The target was nucleoside 2-deoxyribosyltransferase from Pseudomonadota.

Target sequence: MRRIYLAGPMTGLPQLNFPAFHAEAARLRALGYDVVNPAELNPNPNTSWQTCMRVDIRELVTCDAVAMLPGWTSSHGATLEHACAVQCGMEVVLASNILSPRQELGAERAEVCHA

Starting binder sequence: QSIKEEIREILKIFLKSMADPESSEEAEEIYYKFKNKLYETQKKYKEEREEYLSEEERKELKKMFKQLMAFMDAVFQIFLEAQ

Here is the predicted structure of the unmutated complex.
């Protein structure tokens, strides 16, 4: 798991829940993950839901995993993204369960071995 | 390559293609192209492998293809409305 897409509720929440998305993206990036944050992909709150979903799905399919933020089961967008991830065989996890650094320790160890 | 891996690849390409159509007509062309591709995969698997599957495995595959067709329909509806 290297590249993670964040999925969670936005519509109907204060500030479209952007603070929660930005905070989680920052946390995961500090752990070494490459994070796709839909709040960064679609920063304009006036963009239609369908236009946002198209941009989001295009980026989602490039990711290794989808990390679900709290409340995702009540969101039409997040549940669609979850279904896409499941059907495409991507790893699906709760974002709150990602506590360990990216497994680059294995890659770093392998780099030493190659040297 | 397992049939599940083949299907996942088809779906990834479908989703990429559906995310960026230039018109509703292109979106419809992509939709039918990939539905037909999924149907041909099901037909090929049926002709080549079905006799070697248990009754339970056959039922699971039929259910899987039905669910995949429904999933593609749902995705198409979302992107059709964005055109």
């Amino acid at each position: 798991m290297r590249r993670i897409y964040l999925a969670g509720p936005m519509t109907g929440l204060p500030q479209l829940n952007f603070p929660a998305f930005h905070a989680e993206a920052a946390r995961l990036r500090a752990l070494g993950y490459d994070v796709v944050n839909p709040a960064e992909l679609n920063p304009n709150p006036n963009t239609s839901w369908q236009t946002c979903m198209r941009v989001d799905i295009r980026e989602l399919v490039t990711c290794d995993a989808v990390a679900m933020l709290p409340g995702w089961t009540s969101s039409h967008g997040a549940t669609l993204e979850h279904a896409c991830a499941v059907q495409c065989g991507m790893e699906v996890v709760l974002a709150s369960n990602i506590l360990s650094p990216r497994q680059e320790l294995g890659a770093e160890r392998a780099e030493v071995c190659h040297a | 390559q397992s049939i599940k891996e083949e299907i996942r690849e088809i779906l990834k390409i479908f989703l990429k293609s559906m995310a960026d159509p230039e018109s509703s007509e292109e979106a419809e062309e992509i939709y039918y192209k990939f539905k037909n591709k999924l149907y041909e995969t099901q037909k090929k698997y049926k002709e080549e492998r079905e006799e070697y599957l248990s009754e339970e495995e056959r039922k699971e595959l039929k259910k899987m293809f039905k669910q995949l067709m429904a999933f593609m329909d749902a995705v198409f509806q979302i992107f059709l409305e964005a055109q």

All structures and binding outcomes here came from computation, and none was measured in an experiment.

The first step was L15M, in the binder's first helix. The starting design had no reliable placement on the target, so L15 had no contacts that could be trusted. The swap was predicted to weaken affinity. Methionine kept the position hydrophobic and made it more flexible, but the placement remained uncertain, and the starting design stayed on as the current lead.

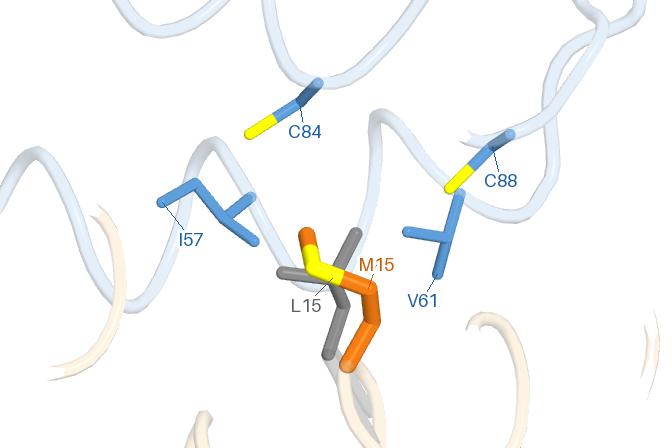
L15M beside target I57, V61, C84 and C88, with the old side chain gray, the new one orange and target residues blue. Dashes in these pictures mark polar contacts in a single prediction; the text follows the consensus of the predictions, so the two can differ.

Step 2 tried A19L, about one turn along the same helix, where the small alanine had no known partner. With this swap, the target was expected to be held more weakly. Leucine offered more hydrophobic surface, yet no dependable binding mode emerged to show what that surface met.

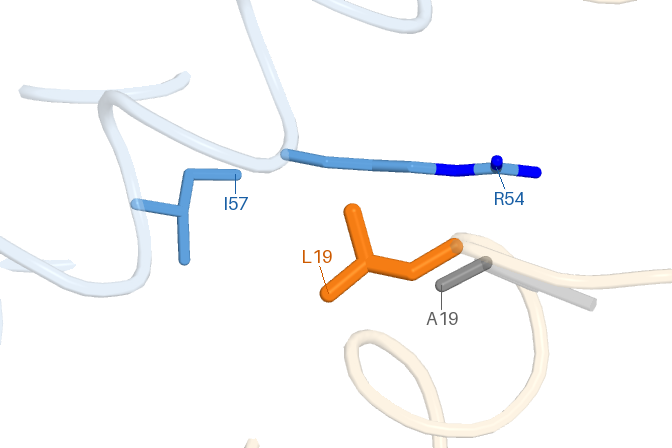
A19L near target R54 and I57, with the old binder superimposed on the new pose.

Step 3 made L15E, exchanging the leucine, whose partners were still unknown, for a negatively charged side chain. This binder was predicted to bind more weakly than the current lead. It also failed to settle on the target. Burying a carboxylate is generally costly, but there was no trustworthy interface to show whether that happened here.

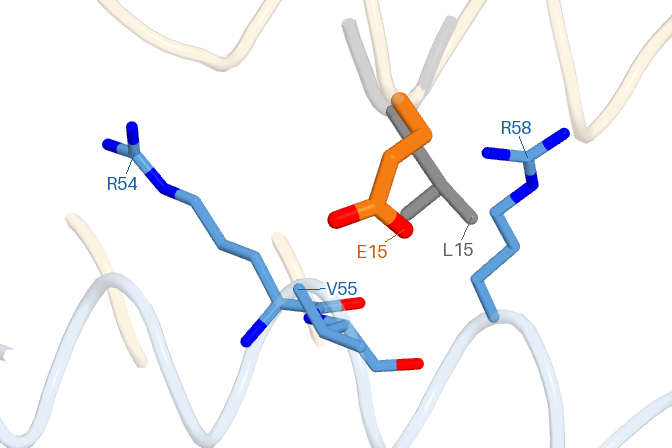
L15E near target R54, V55 and R58, with the old binder superimposed on the new pose.

Step 4 was A19Y, which put a large aromatic ring in place of an alanine with no established contacts. The computed effect was a drop in affinity. Tyrosine can both pack and hydrogen bond, but the docking stayed too uncertain to show it doing either.

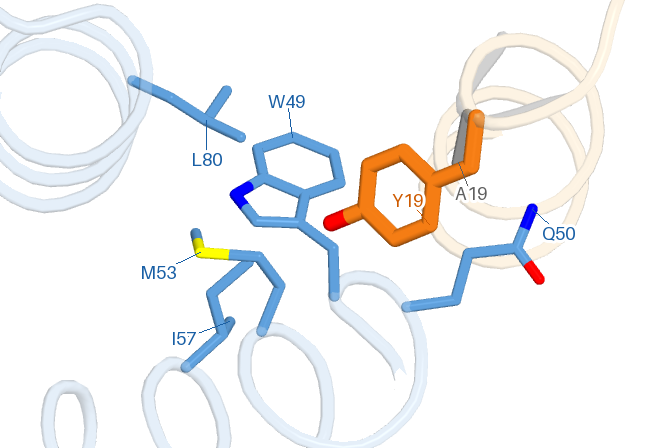
A19Y with target W49, Q50, M53, I57 and L80, the old binder overlaid on the new pose.

Step 5 replaced the same alanine, still without an assigned partner, through the polar swap A19Q. Adopting it was predicted to loosen the hold on the target, and the placement was again unresolved. Aliphatic, aromatic and polar replacements had now all lost to alanine, which hinted that size mattered more here than chemistry.

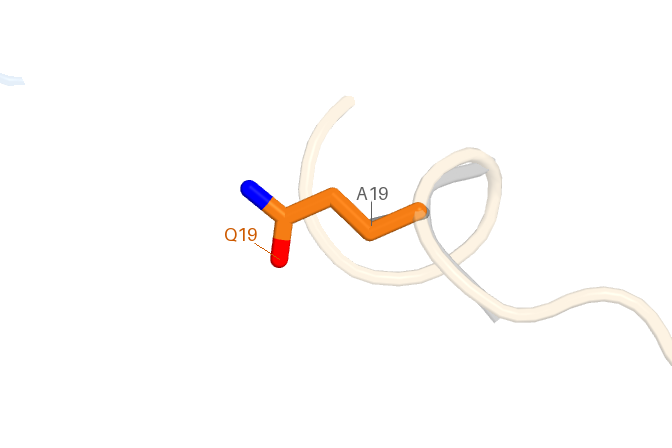
A19Q with the old binder overlaid on the new pose and no target residue near enough to draw.

Step 6 tried L15I, keeping the size and hydrophobicity of the unplaced leucine while moving its branch closer to the backbone. The variant was modelled as a weaker binder than the current lead. No credible contacts appeared. Isoleucine is less favorable in helices than leucine, which may have contributed.

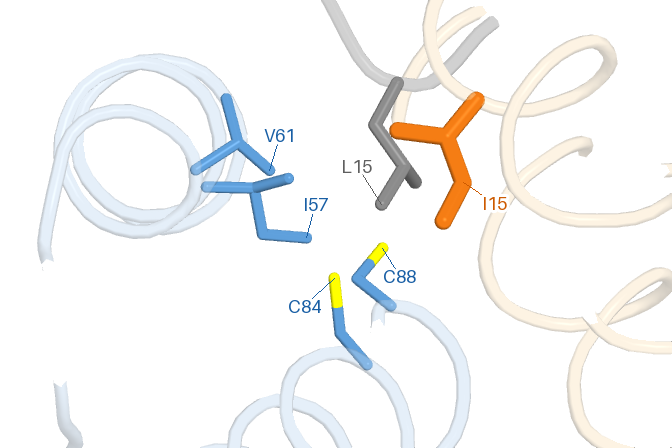
L15I beside target I57, V61, C84 and C88.

Step 7, L15G, removed that side chain altogether, with its contacts still undefined. Predicted affinity fell, and the binder remained without a convincing position. Glycine offers little to pack against and tends to destabilize helices. Since leucine had outperformed four quite different replacements, its particular shape and helix preference may both have been useful.

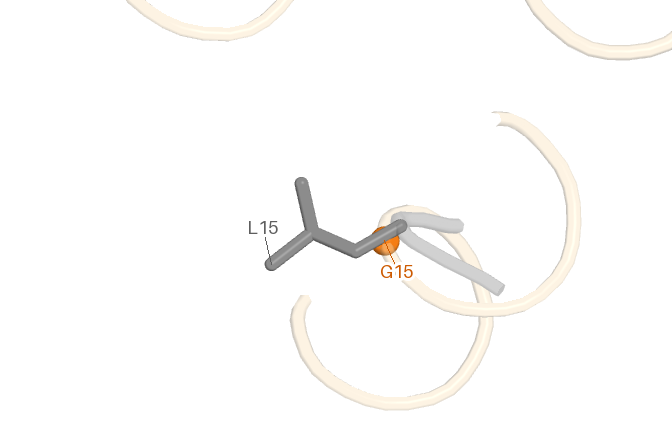
L15G with the old binder superimposed on the new pose and no target residue within drawing range.

Step 8 moved one turn earlier in the first helix with L11Y, replacing another leucine that had no reliable contacts. The prediction was that the target would be held less tightly. The bulkier ring gave no well-defined complex, so contacts could not explain the loss. The starting design was still the current lead.

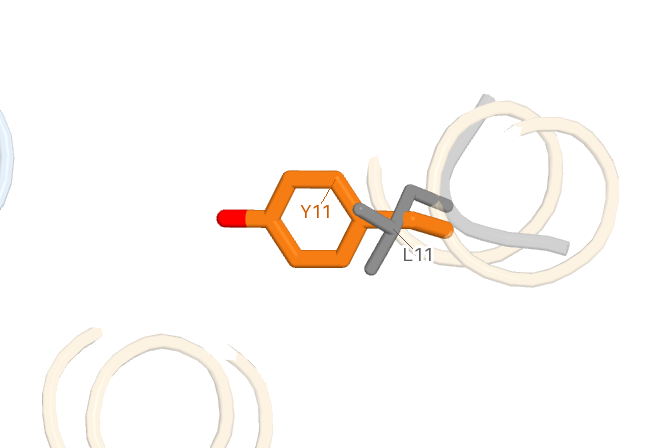
L11Y with the old binder overlaid on the new pose and no target residue close enough to show.

Step 9 was F71L, in the binder's third helix, where the phenylalanine likewise had no dependable partners. This binder was predicted to bind far more strongly and became the current lead. The complex now had a well-defined arrangement, with L71 resting against target A83, C84 and Q87. Alanine and cysteine form a low, nonpolar patch on that target helix. A plausible reading was that leucine could fit closely against it, whereas the broad, rigid phenyl ring had kept the helices from seating together.

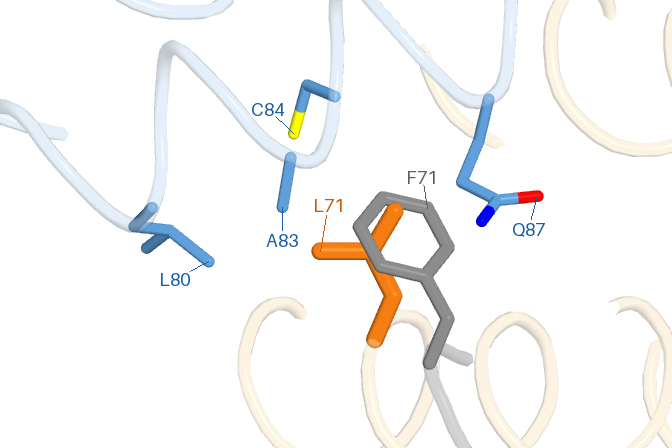
F71L with target L80, A83, C84 and Q87.

Step 10 tried L11A on that new background. Binder L11 had been packing against target Q87 and C88, at the end of the same target helix. The swap brought a large improvement in predicted affinity and was carried forward alongside F71L. A11 still lay against Q87 but no longer reached C88. Losing a contact would not by itself explain a gain, so the likely reason was relief of crowding, which could let the rest of the helix sit better. The earlier loss with tyrosine fitted this preference for a small residue, although it came on a different background.

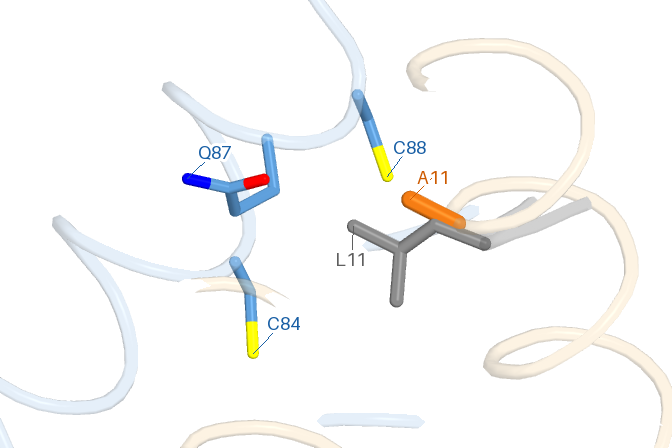
L11A with target C84, Q87 and C88.

Step 11 was A19G. In the current lead, the methyl group of binder A19 leaned on target R58. With the swap, the target was expected to be held about equally tightly, so alanine stayed. G19 only grazed R54 and R58. The methyl contact apparently added little, and together with the three larger replacements, this suggested that the position mainly needed to stay small.

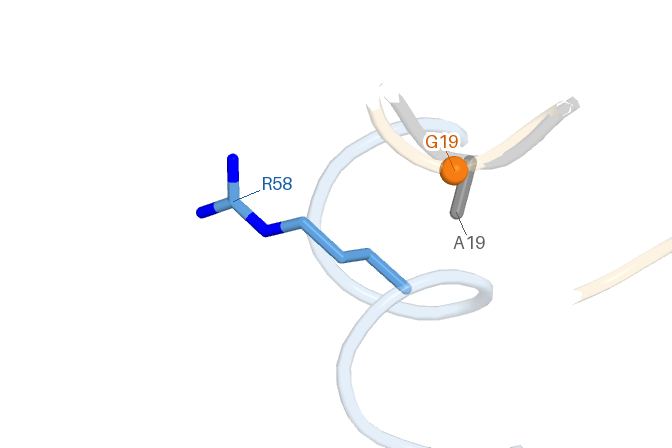
A19G beside target R58.

Step 12 made S24Q in the binder's second helix, where the serine had no persistent contact with the target. The variant was predicted to bind about as strongly as the current lead and was not kept. Glutamine found no lasting partner either, as would be expected when one polar residue replaces another away from the interface.

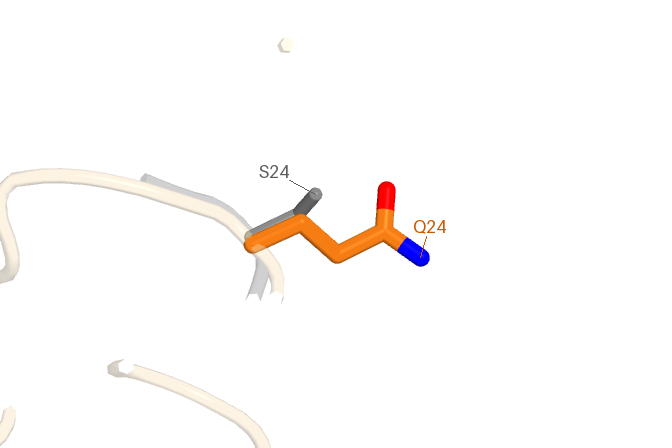
S24Q, with no target residue near enough to draw.

Step 13 combined M18F, E56K and F79L. Binder M18, in the first helix, and E56, in the third, had no regular target contacts, while F79, also in the third, lay against target R54. Together the swaps weakened predicted affinity, and none was retained. F18 made a backbone hydrogen bond to R54, K56 stayed clear of the target, and L79 still packed against R54. Binder L15 also picked up target I57, so the contacts did not explain the decline. An aromatic ring can interact with arginine in ways leucine cannot, but the loss could equally have come from the added bulk at 18 or the charge reversal at 56.

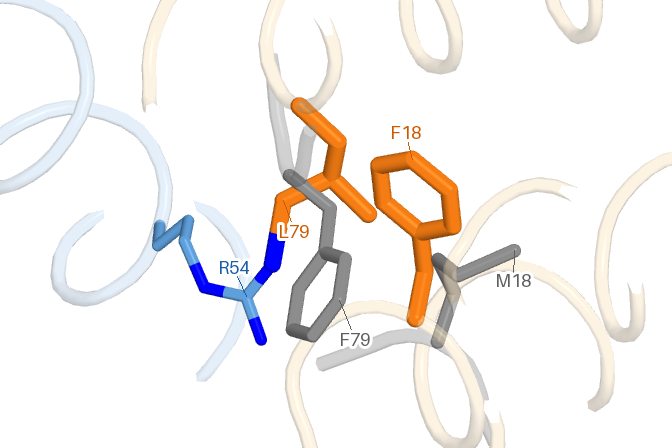
F79L and M18F with target R54.

Step 14 was Q67N, shortening a third-helix side chain that hydrogen bonded to target Q87. The modelled hold on the target stayed about the same, and the current lead was unchanged. N67 kept the amide group but, being one carbon shorter, only brushed Q87. The hydrogen bond therefore seemed dispensable, perhaps because water could satisfy these polar groups nearly as well.

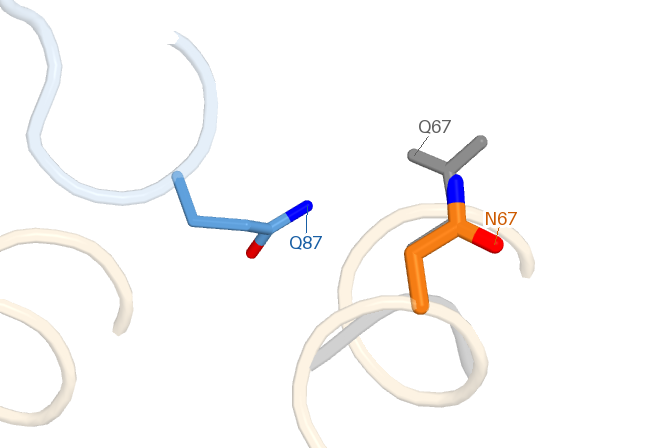
Q67N beside target Q87.

Step 15 brought together D20H, L71H and V75S. Binder D20, at the end of the first helix, lightly touched target R54 and R58. In the third helix, L71 sat against A83, C84 and Q87, and V75 just reached I57. This binder was predicted to bind far more weakly than the current lead and was dropped. It no longer had a reliable placement at all. The swaps had removed a negative charge near two arginines and made two hydrophobic positions polar. Any of these could have hurt, and their effects could not be separated.

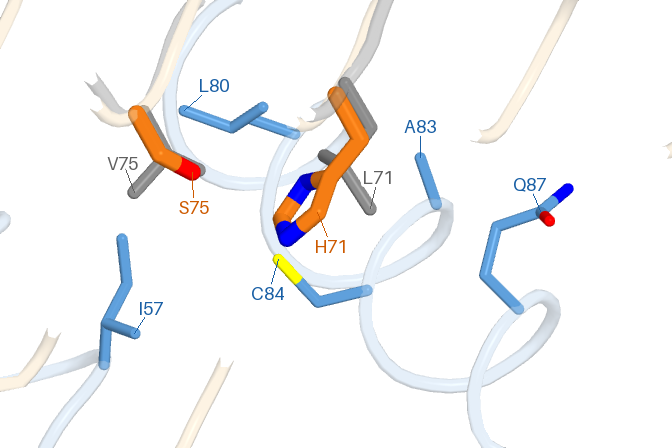
L71H and V75S with target I57, L80, A83, C84 and Q87, the variant superimposed on the earlier design's pose.

Step 16 combined P21S, S24Q and Q67N. Binder P21, in the loop after the first helix, made only glancing contact with target R54. S24 had no steady partner, and Q67 hydrogen bonded to Q87. The set improved predicted affinity, and all three swaps were kept. S21 and nearby A19 both formed backbone hydrogen bonds to R54, and binder L15 gained packing with I57, while binder K16 lost its contact with V61. Q24 remained off the target and N67 only skimmed Q87. Replacing the rigid proline may have let the loop adjust around R54. S24Q and Q67N had each made little difference alone, which fitted that idea, but P21S was never tried alone, so the gain belonged to the combination.

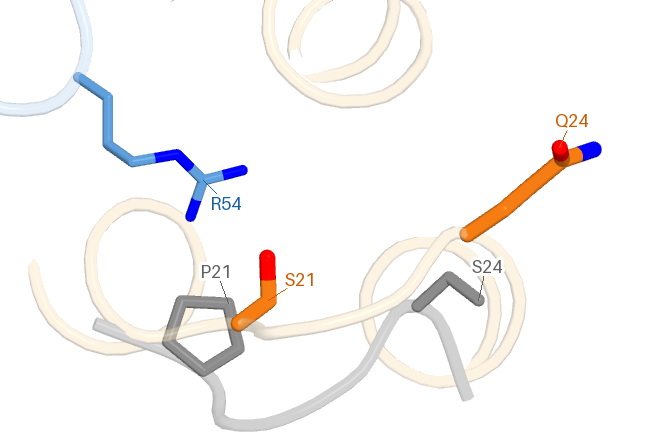
P21S and S24Q with target R54.

That design was the best overall, carrying L11A, P21S, S24Q, Q67N and F71L. It was predicted to bind far more strongly than the start, through an interface modelled with confidence.

Final binder sequence: QSIKEEIREIAKIFLKSMADSESQEEAEEIYYKFKNKLYETQKKYKEEREEYLSEEERKELKKMFKNLMALMDAVFQIFLEAQ

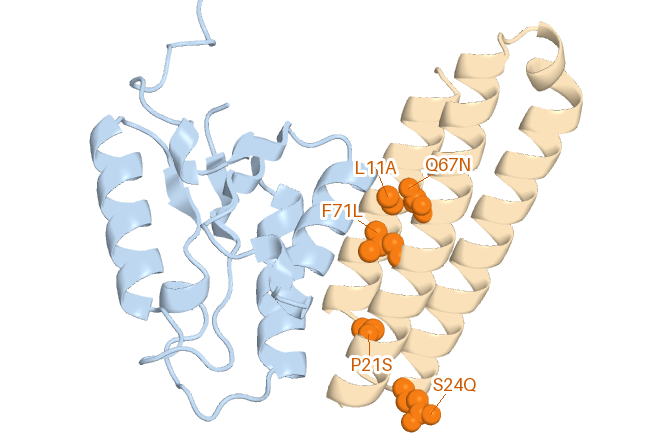
The whole final complex, with the target pale blue, the binder pale orange and side chains that differ from the start as orange spheres.

For this target, the predictions favored close, uncrowded packing against the helical patch around A83, C84 and Q87. The clearest preferences were leucine at binder position 71 and alanine at 11, each smaller than the residue it replaced. Binder L15 covered target I57, V61 and C84, and none of its replacements did as well in the starting design. Binder I78 extended the hydrophobic surface over target W49, Q50 and L80, while F79 lay against R54 and I57.

Around the target's arginines, the favored design had a small residue at binder position 19, backbone hydrogen bonds from A19 and S21 to R54, and an acidic D20 forming a salt bridge with R58. The interface was completed by binder R8 against target C88 and G89, L68 against Q87, and E81 and A82 against Q50, with E81 also hydrogen bonding to it. Those four positions and I78 were never varied, so their ideal side chains remained unknown. Positions 24 and 67 tolerated the polar swaps tried.

The predictions argued against bulky side chains at binder positions 11 and 19, phenylalanine at 71, and replacing L15. They also disfavored making 71 and 75 polar while removing the charge at 20, though those changes were only seen together.